The target is the Abi-like protein from Streptomyces.

Target sequence: MAQHPPERFLPQRLPLGRLAPYQAAAGSQSAAVDLYRWNIAASAAVYEGLHLLEVVLRNAIHDQLVIWHQSTGDSGSWMDDRRSMLEDKARKDITVARSRTARKTSPTEGHAVAELSFGFWRFLLARRYQDNLWRLAVRHAFPHLQPQERRMVETPLISLHTLRNRIAHLEPVHRRDLLTDRENILTVLGYICPDTRDWYQAGCRIPAIVKDRPHTR

Starting minibinder sequence: MTVEEILLKYAKKLAKDNGFSDKFKLKIEIDKDGDVILKIYEVNVEESFLVNEISLEDAKEILE

Modelled complex:
């Protein structure tokens, strides 16, 4: 017995409204299902880049904050915020991250760093830090950025943070310019490490996925 | 531009960049540190959710 076409059964298995964005863009239920399937693949391809970027960005910024903190002679770590430079939200995020890692047998600073979200690291690039953390430490995470302008890093990261959140909430990405999203990932990776950027670029699936986008009729 | 005009301009930019409807909730808050924070929520049939959060100063930089 042949399988039933997916437009017959998928609407019954998905939460109300999950197919609606694709139905609005497509000329038939069959086309809407094709676009939904494509959006799943596109989200996965983009997440490959966002995963790498988040790990690389987090470690690059953290390492420079460690180096700066050591130069101050202050006790503890930069996460203790001895000089009261962090905004209240950032301090609260650190407290939560540390409480989560306190449950481990041998908790480390690296465990706490790993609990801090993409948004935490994006917000450390905000204008409020221009004359303190950026100048003192964070700009050194981007040795290939010329000129060393904070907003050159922040602008693509704001866009990618929104994209990352949509993927995490299973929201559609099919209306985004995914090639521009790829360029934003490459740009920030390149500010940190051109070899890492080139390695990611060589295996990036986004161009092929975009080329295979279904026609909407 | 007023704060409200900046918020609306930024929300429209987000809607265009992400391809969501122009139905959104906009909030202006002052955080504990005294910064003006712009919060943009996308509204759909089932729910509203925070799309982005940004300070007024950062939004101005983006829109310049």
């Amino acid at each position: 017995m042949a399988q039933h076409p997916p437009e017959r059964f998928l609407p019954q298995r998905l939460p109300l409204g999950r197919l609606a964005p694709y139905q609005a863009a497509a000329g038939s239920q069959s086309a809407a299902v094709d676009l939904y399937r494509w959006n799943i693949a596109a989200s996965a391809a983009v997440y490959e880049g966002l995963h790498l970027l988040e790990v690389v960005l987090r470690n690059a910024i953290h390492d420079q904050l460690v180096i700066w903190h050591q130069s101050t002679g202050d006790s503890g770590s930069w996460m203790d915020d001895r000089r009261s430079m962090l905004e209240d939200k950032a301090r609260k995020d650190i407290t939560v991250a540390r409480s989560r890692t306190a449950r481990k047998t041998s908790p480390t600073e690296g465990h706490a760093v790993a609990e801090l979200s993409f948004g935490f690291w994006r917000f450390l690039l905000a204008r409020r830090y221009q004359d303190n953390l950026w100048r003192l430490a964070v700009r050194h995470a981007f040795p290939h950025l010329q000129p060393q302008e904070r907003r050159m890093v922040e602008t693509p990261l704001i866009s990618l943070h929104t994209l990352r959140n949509r993927i995490a909430h299973l929201e559609p990405v099919h209306r985004r310019d995914l090639l521009t999203d790829r360029e934003n990932i490459l740009t920030v990776l390149g500010y940190i490490c051109p070899d890492t950027r080139d390695w990611y670029q060589a295996g990036c699936r986004i161009p092929a996925i975009v080329k295979d986008r279904p026609h909407t009729r | 531009m007023t704060v409200e005009e900046i918020l609306l301009k930024y929300a429209k930019k987000l809607a265009k960049d992400n391809g969501f409807s122009d139905k959104f909730k906009l909030k202006i808050e002052i955080d504990k540190d005294g910064d003006v924070i712009l919060k943009i929520y996308e509204v759909n049939v089932e729910e509203s959710f925070l799309v982005n959060e940004i300070s007024l100063e950062d939004a101005k930089e983006i829109l310049e």

All structures here are computed, and the effect of each mutation is inferred from a predicted interface rather than measured.

The first design changes N to D at position 52, in the binder's third strand. Of the two, parent and variant, the variant is predicted to be the better binder. N52 hydrogen-bonds to the target's R122 and T162, whereas D52 forms a salt bridge with R122. Adding a charge opposite that arginine, with little change in shape, probably explains the gain, though the binder's E64 also picks up a salt bridge with target R151. This design becomes the parent sequence.

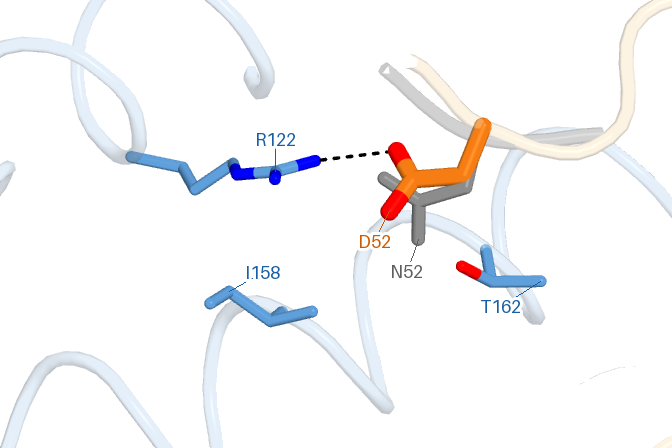
N to D at position 52 beside target R122, I158 and T162, with the old side chain gray, the new one orange and target residues blue. Only one of the repeated predictions is pictured each time, with dashes for its possible hydrogen bonds; the text follows the consensus of the predictions, so the two can differ.

With D to Q at loop position 33, the model says the interface weakens. D33 rests against the target's E87 and R128, hydrogen-bonds to the backbone of D88 and forms a salt bridge with R128. The longer, neutral Q33 only grazes target D88 and R91. Losing those interactions seems to outweigh any relief from repulsion by E87, and the parent keeps D33.

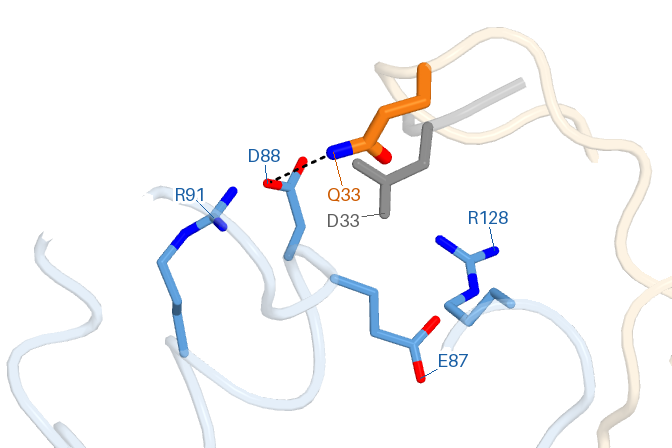
D to Q at position 33, with target E87, D88, R91 and R128.

F to L at loop position 20 comes out far weaker than the parent sequence in the prediction. L20 actually sits more closely against target R166 than F20 does, while the binder's D33 loses touch with target E87. These contacts do not explain so large a drop; perhaps the aromatic ring supports the binder's own fold. F20 stays.

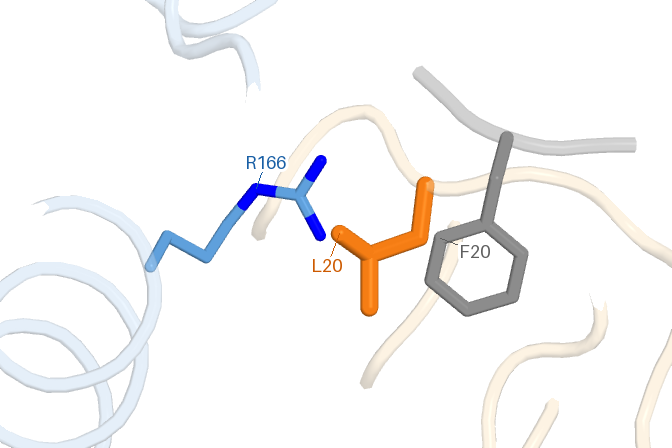
F to L at position 20, with target R166.

For K to S at loop position 32, the takeaway is that predicted binding holds about steady. K32 lies against target D88 but near the like-charged K92. S32 keeps the D88 contact, adds a hydrogen bond to it and removes the charge. The exchange appears roughly even and is not carried forward.

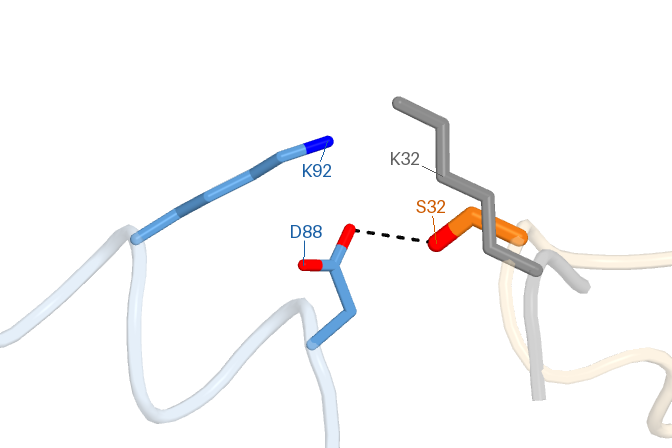
K to S at position 32, with target D88 and K92.

D to I at position 52 is expected to weaken binding greatly. Isoleucine cannot make the salt bridge that D52 forms with target R122, and the model finds no reliable placement for this variant, so its contacts cannot be interpreted. The parent keeps D52.

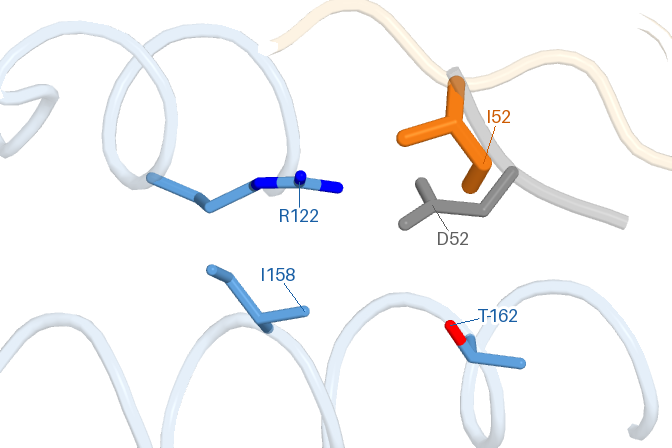
D to I at position 52, with the variant laid onto the earlier design's pose, beside target R122, I158 and T162.

The bottom line on F to K at position 49, in the third strand, is improved predicted binding. F49 leans on target H169 in the parent, while K49 lies along target E171 and forms a salt bridge with it. A positive charge seems to suit this acidic spot on an otherwise largely basic surface. The binder's E53 also gains a salt bridge with target K89. This design, carrying K49 and D52, is the new parent sequence.

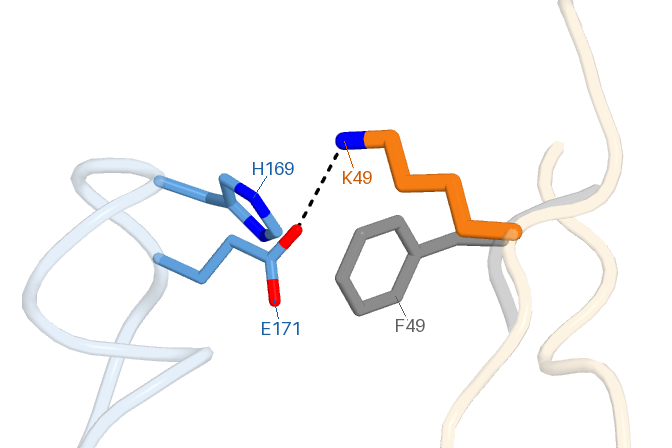
F to K at position 49, with target H169 and E171.

Between the parent sequence and a design with G to I at loop position 19, the predicted better binder is the parent. G19 only brushes target R175, whereas I19 presses against it and hydrogen-bonds to it through the backbone. The binder's F20 gains contacts too, so the interface does not explain the loss. The loop may need a backbone shape that glycine adopts more easily, and G19 remains.

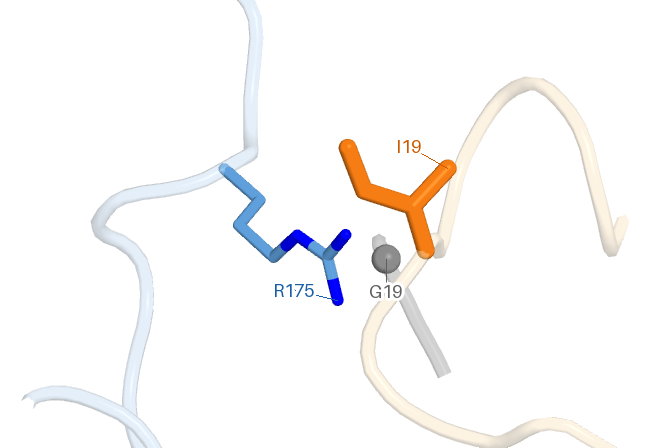
G to I at position 19, with target R175.

The model says K to E at position 49 weakens the interface. The salt bridge with target E171 disappears, and E49 puts a negative charge beside that glutamate. This reversal supports the idea that charge matters here, and K49 is retained.

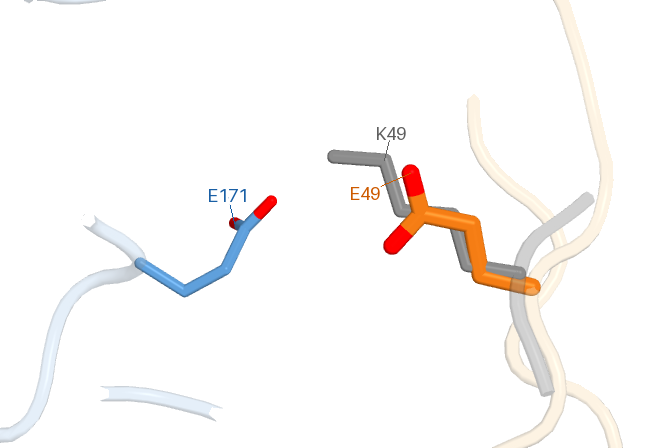
K to E at position 49, with target E171.

Compared with the parent sequence, E to F at position 53, in the third strand, is predicted to bind far more weakly. F53 keeps the backbone hydrogen bond to target R122 and settles against K89 and F123, but gives up the salt bridge with K89. Aromatic contact appears a poor substitute for the charge pair, so E53 stays.

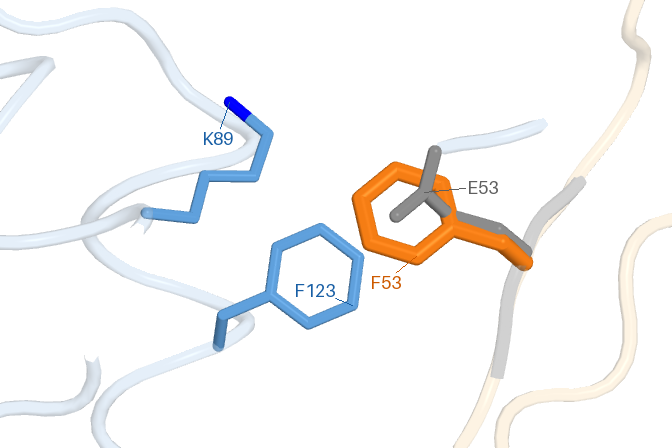
E to F at position 53, with target K89 and F123.

With D to V at position 52, predicted binding deteriorates sharply. In place of the salt bridge with target R122, V52 makes only glancing contact with R122, I158 and T162. The binder's I62 also comes away from target T155 and I158. A small nonpolar side chain evidently offers the arginine little, and the mutation is dropped.

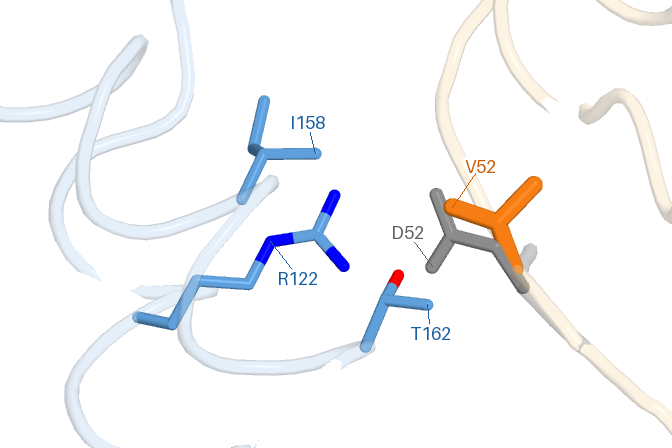
D to V at position 52, with target R122, I158 and T162.

D to I at position 52, now in the parent carrying K49, is again expected to weaken binding greatly. I52 rests against target H161, with no salt bridge to R122, and the binder's I62 loses contact with target T155. Since N, V and I all trail D here, the negative charge is the likeliest reason. D52 stays.

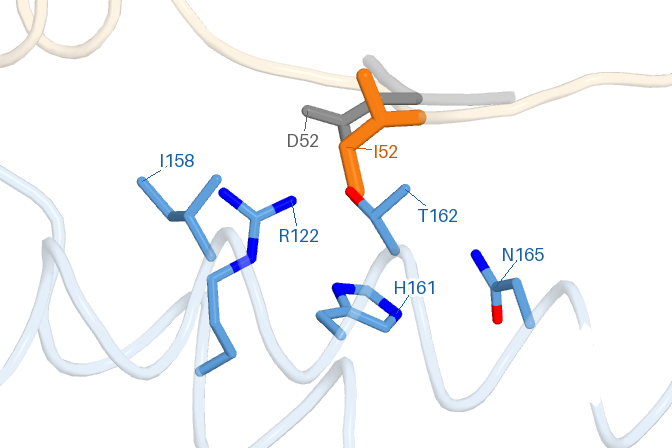
D to I at position 52, with target R122, I158, H161, T162 and N165.

The bottom line on I to L at position 62, in the second helix, is that predicted binding is essentially unaffected. Either side chain nestles against target T155 and I158, suggesting that this patch accepts nonpolar residues of this size regardless of branching. The parent keeps I62.

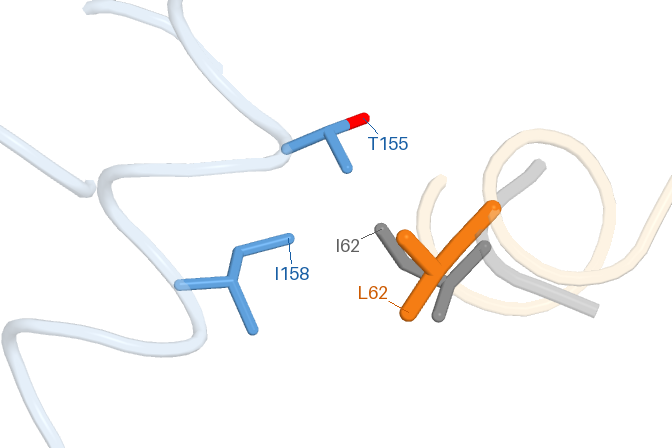
I to L at position 62, with target T155 and I158.

Set against a design with D to W at position 33, the parent sequence is the better binder in the model. W33 still touches target E87 and R128 but loses the hydrogen bond to the D88 backbone. New salt bridges from binder D31 to target R128 and binder K32 to target D88 do not compensate. Q33 lost the same hydrogen bond, which suggests that it matters, and D33 is kept.

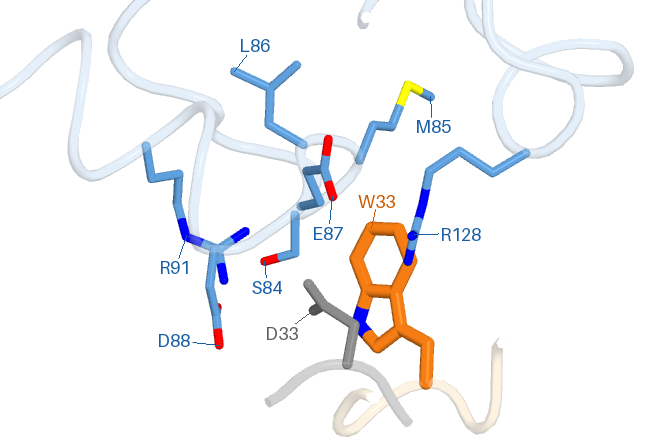
D to W at position 33, with nearby target residues including E87, D88, R91 and R128.

For G to H at position 19, the model reports a weaker interface. Unlike glycine, H19 lies firmly against target R175 and hydrogen-bonds to its backbone. As with isoleucine, added contact accompanies a poorer result, again hinting that the loop itself prefers glycine. The parent is unchanged.

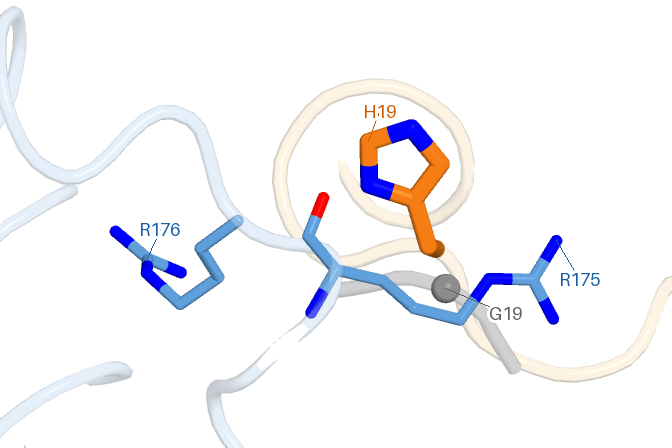
G to H at position 19, with target R175 and R176.

D to Y at position 17, in the first helix, is far weaker than the parent sequence by prediction. D17 sits at the fringe of target R175 and R176. With tyrosine the binder shifts its pose, Y17 just reaches target R128, and binder E53 loses its salt bridge with target K89. Either the lost charge or the added bulk could be responsible. D17 stays.

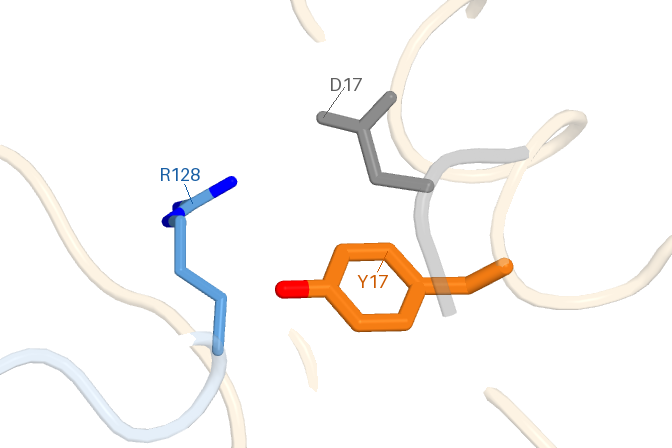
D to Y at position 17, with the old binder laid onto the new pose, beside target R128.

The takeaway for E to Q at position 61, in the second helix, is that predicted binding deteriorates badly. E61 forms salt bridges with target R127 and R150, whereas Q61 only hydrogen-bonds to R150 and keeps the contact with R151. The side chains are nearly the same shape, so charge is the probable cause, despite the nearby target E154. E61 is retained.

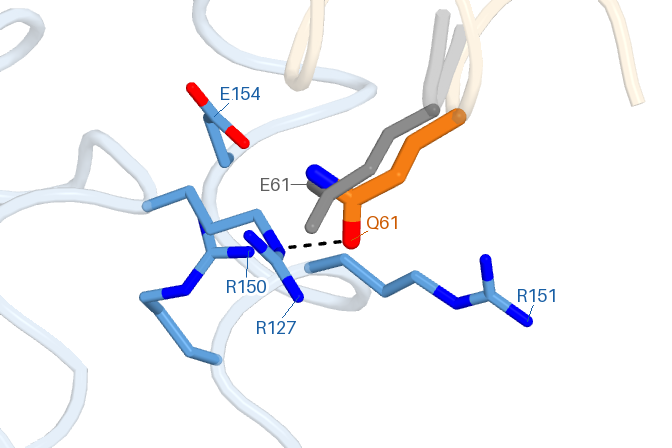
E to Q at position 61, with target R127, R150, R151 and E154.

D to E at position 17 is expected to leave binding about as it is. E17 stays in light contact with target R175 and R176 and also skims S159. Unlike tyrosine, it preserves the charge and adds little bulk, which may be why it is tolerated. The parent keeps D17.

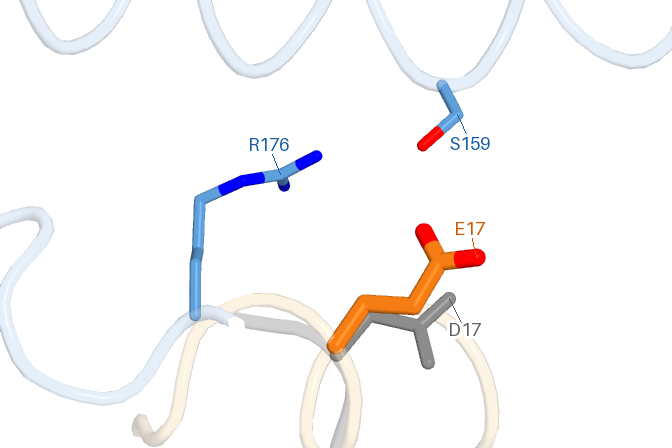
D to E at position 17, with target S159 and R176.

The bottom line on I to L at position 54, in the third strand, is much poorer predicted binding. I54 lightly touches target R122 and I158, and L54 reaches only R122. Elsewhere some contacts form, while binder E53 loses its salt bridge with target K89. The small local change hardly explains the outcome; isoleucine's branching, which favors strands, may hold its neighbors in place. I54 stays.

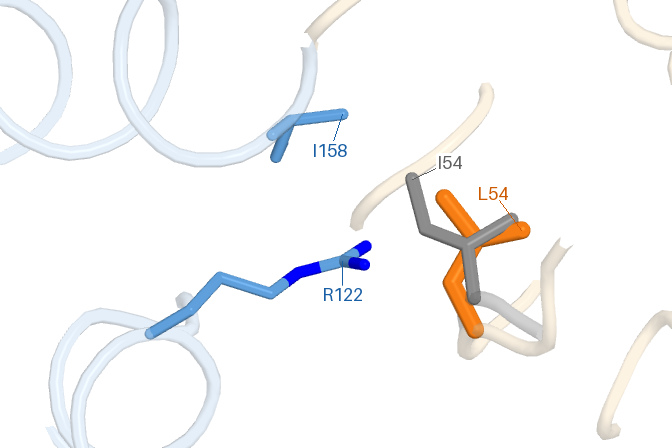
I to L at position 54, with target R122 and I158.

The best design overall carries N to D at position 52 and F to K at position 49. It is predicted to bind far better than the starting sequence, with a confidently modelled interface.

Final sequence: MTVEEILLKYAKKLAKDNGFSDKFKLKIEIDKDGDVILKIYEVNVEESKLVDEISLEDAKEILE

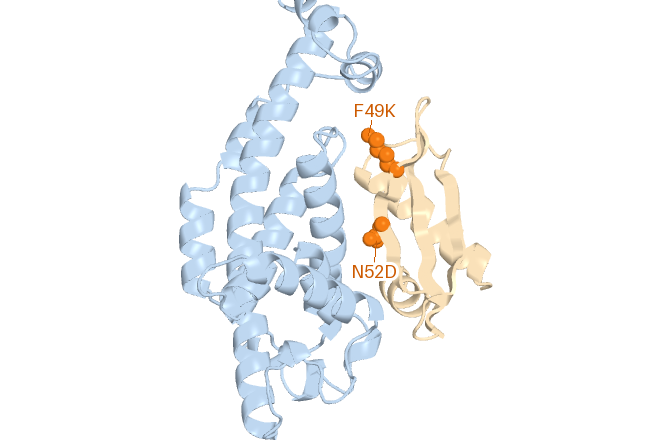
The final complex, with the target pale blue, the binder pale orange and the side chains that differ from the start as orange spheres.

For this target, the predictions favor a binder that matches charges site by site. Acidic side chains suit the basic surface: binder D52 facing target R122, E53 facing K89, and E61 facing R127 and R150. The target's acidic E171 instead calls for a positive partner, K49. The binder's D33 is favored where it hydrogen-bonds to the backbone of target D88, and either I or L at position 62 covers target T155 and I158. Salt bridges from binder D35, E42, D58 and E64 to target R128, R166, R150 and R151, respectively, also appear in the model, though these positions were never varied.

The predictions argue against nonpolar residues at binder positions 52 and 53, a neutral residue at 61, an acid at 49, Q or W at 33, and Y at 17, where either acid serves. They also favor leaving the binder's G19, F20 and I54 alone: these barely meet the target, yet every replacement tried lowers predicted binding, even when it adds contacts.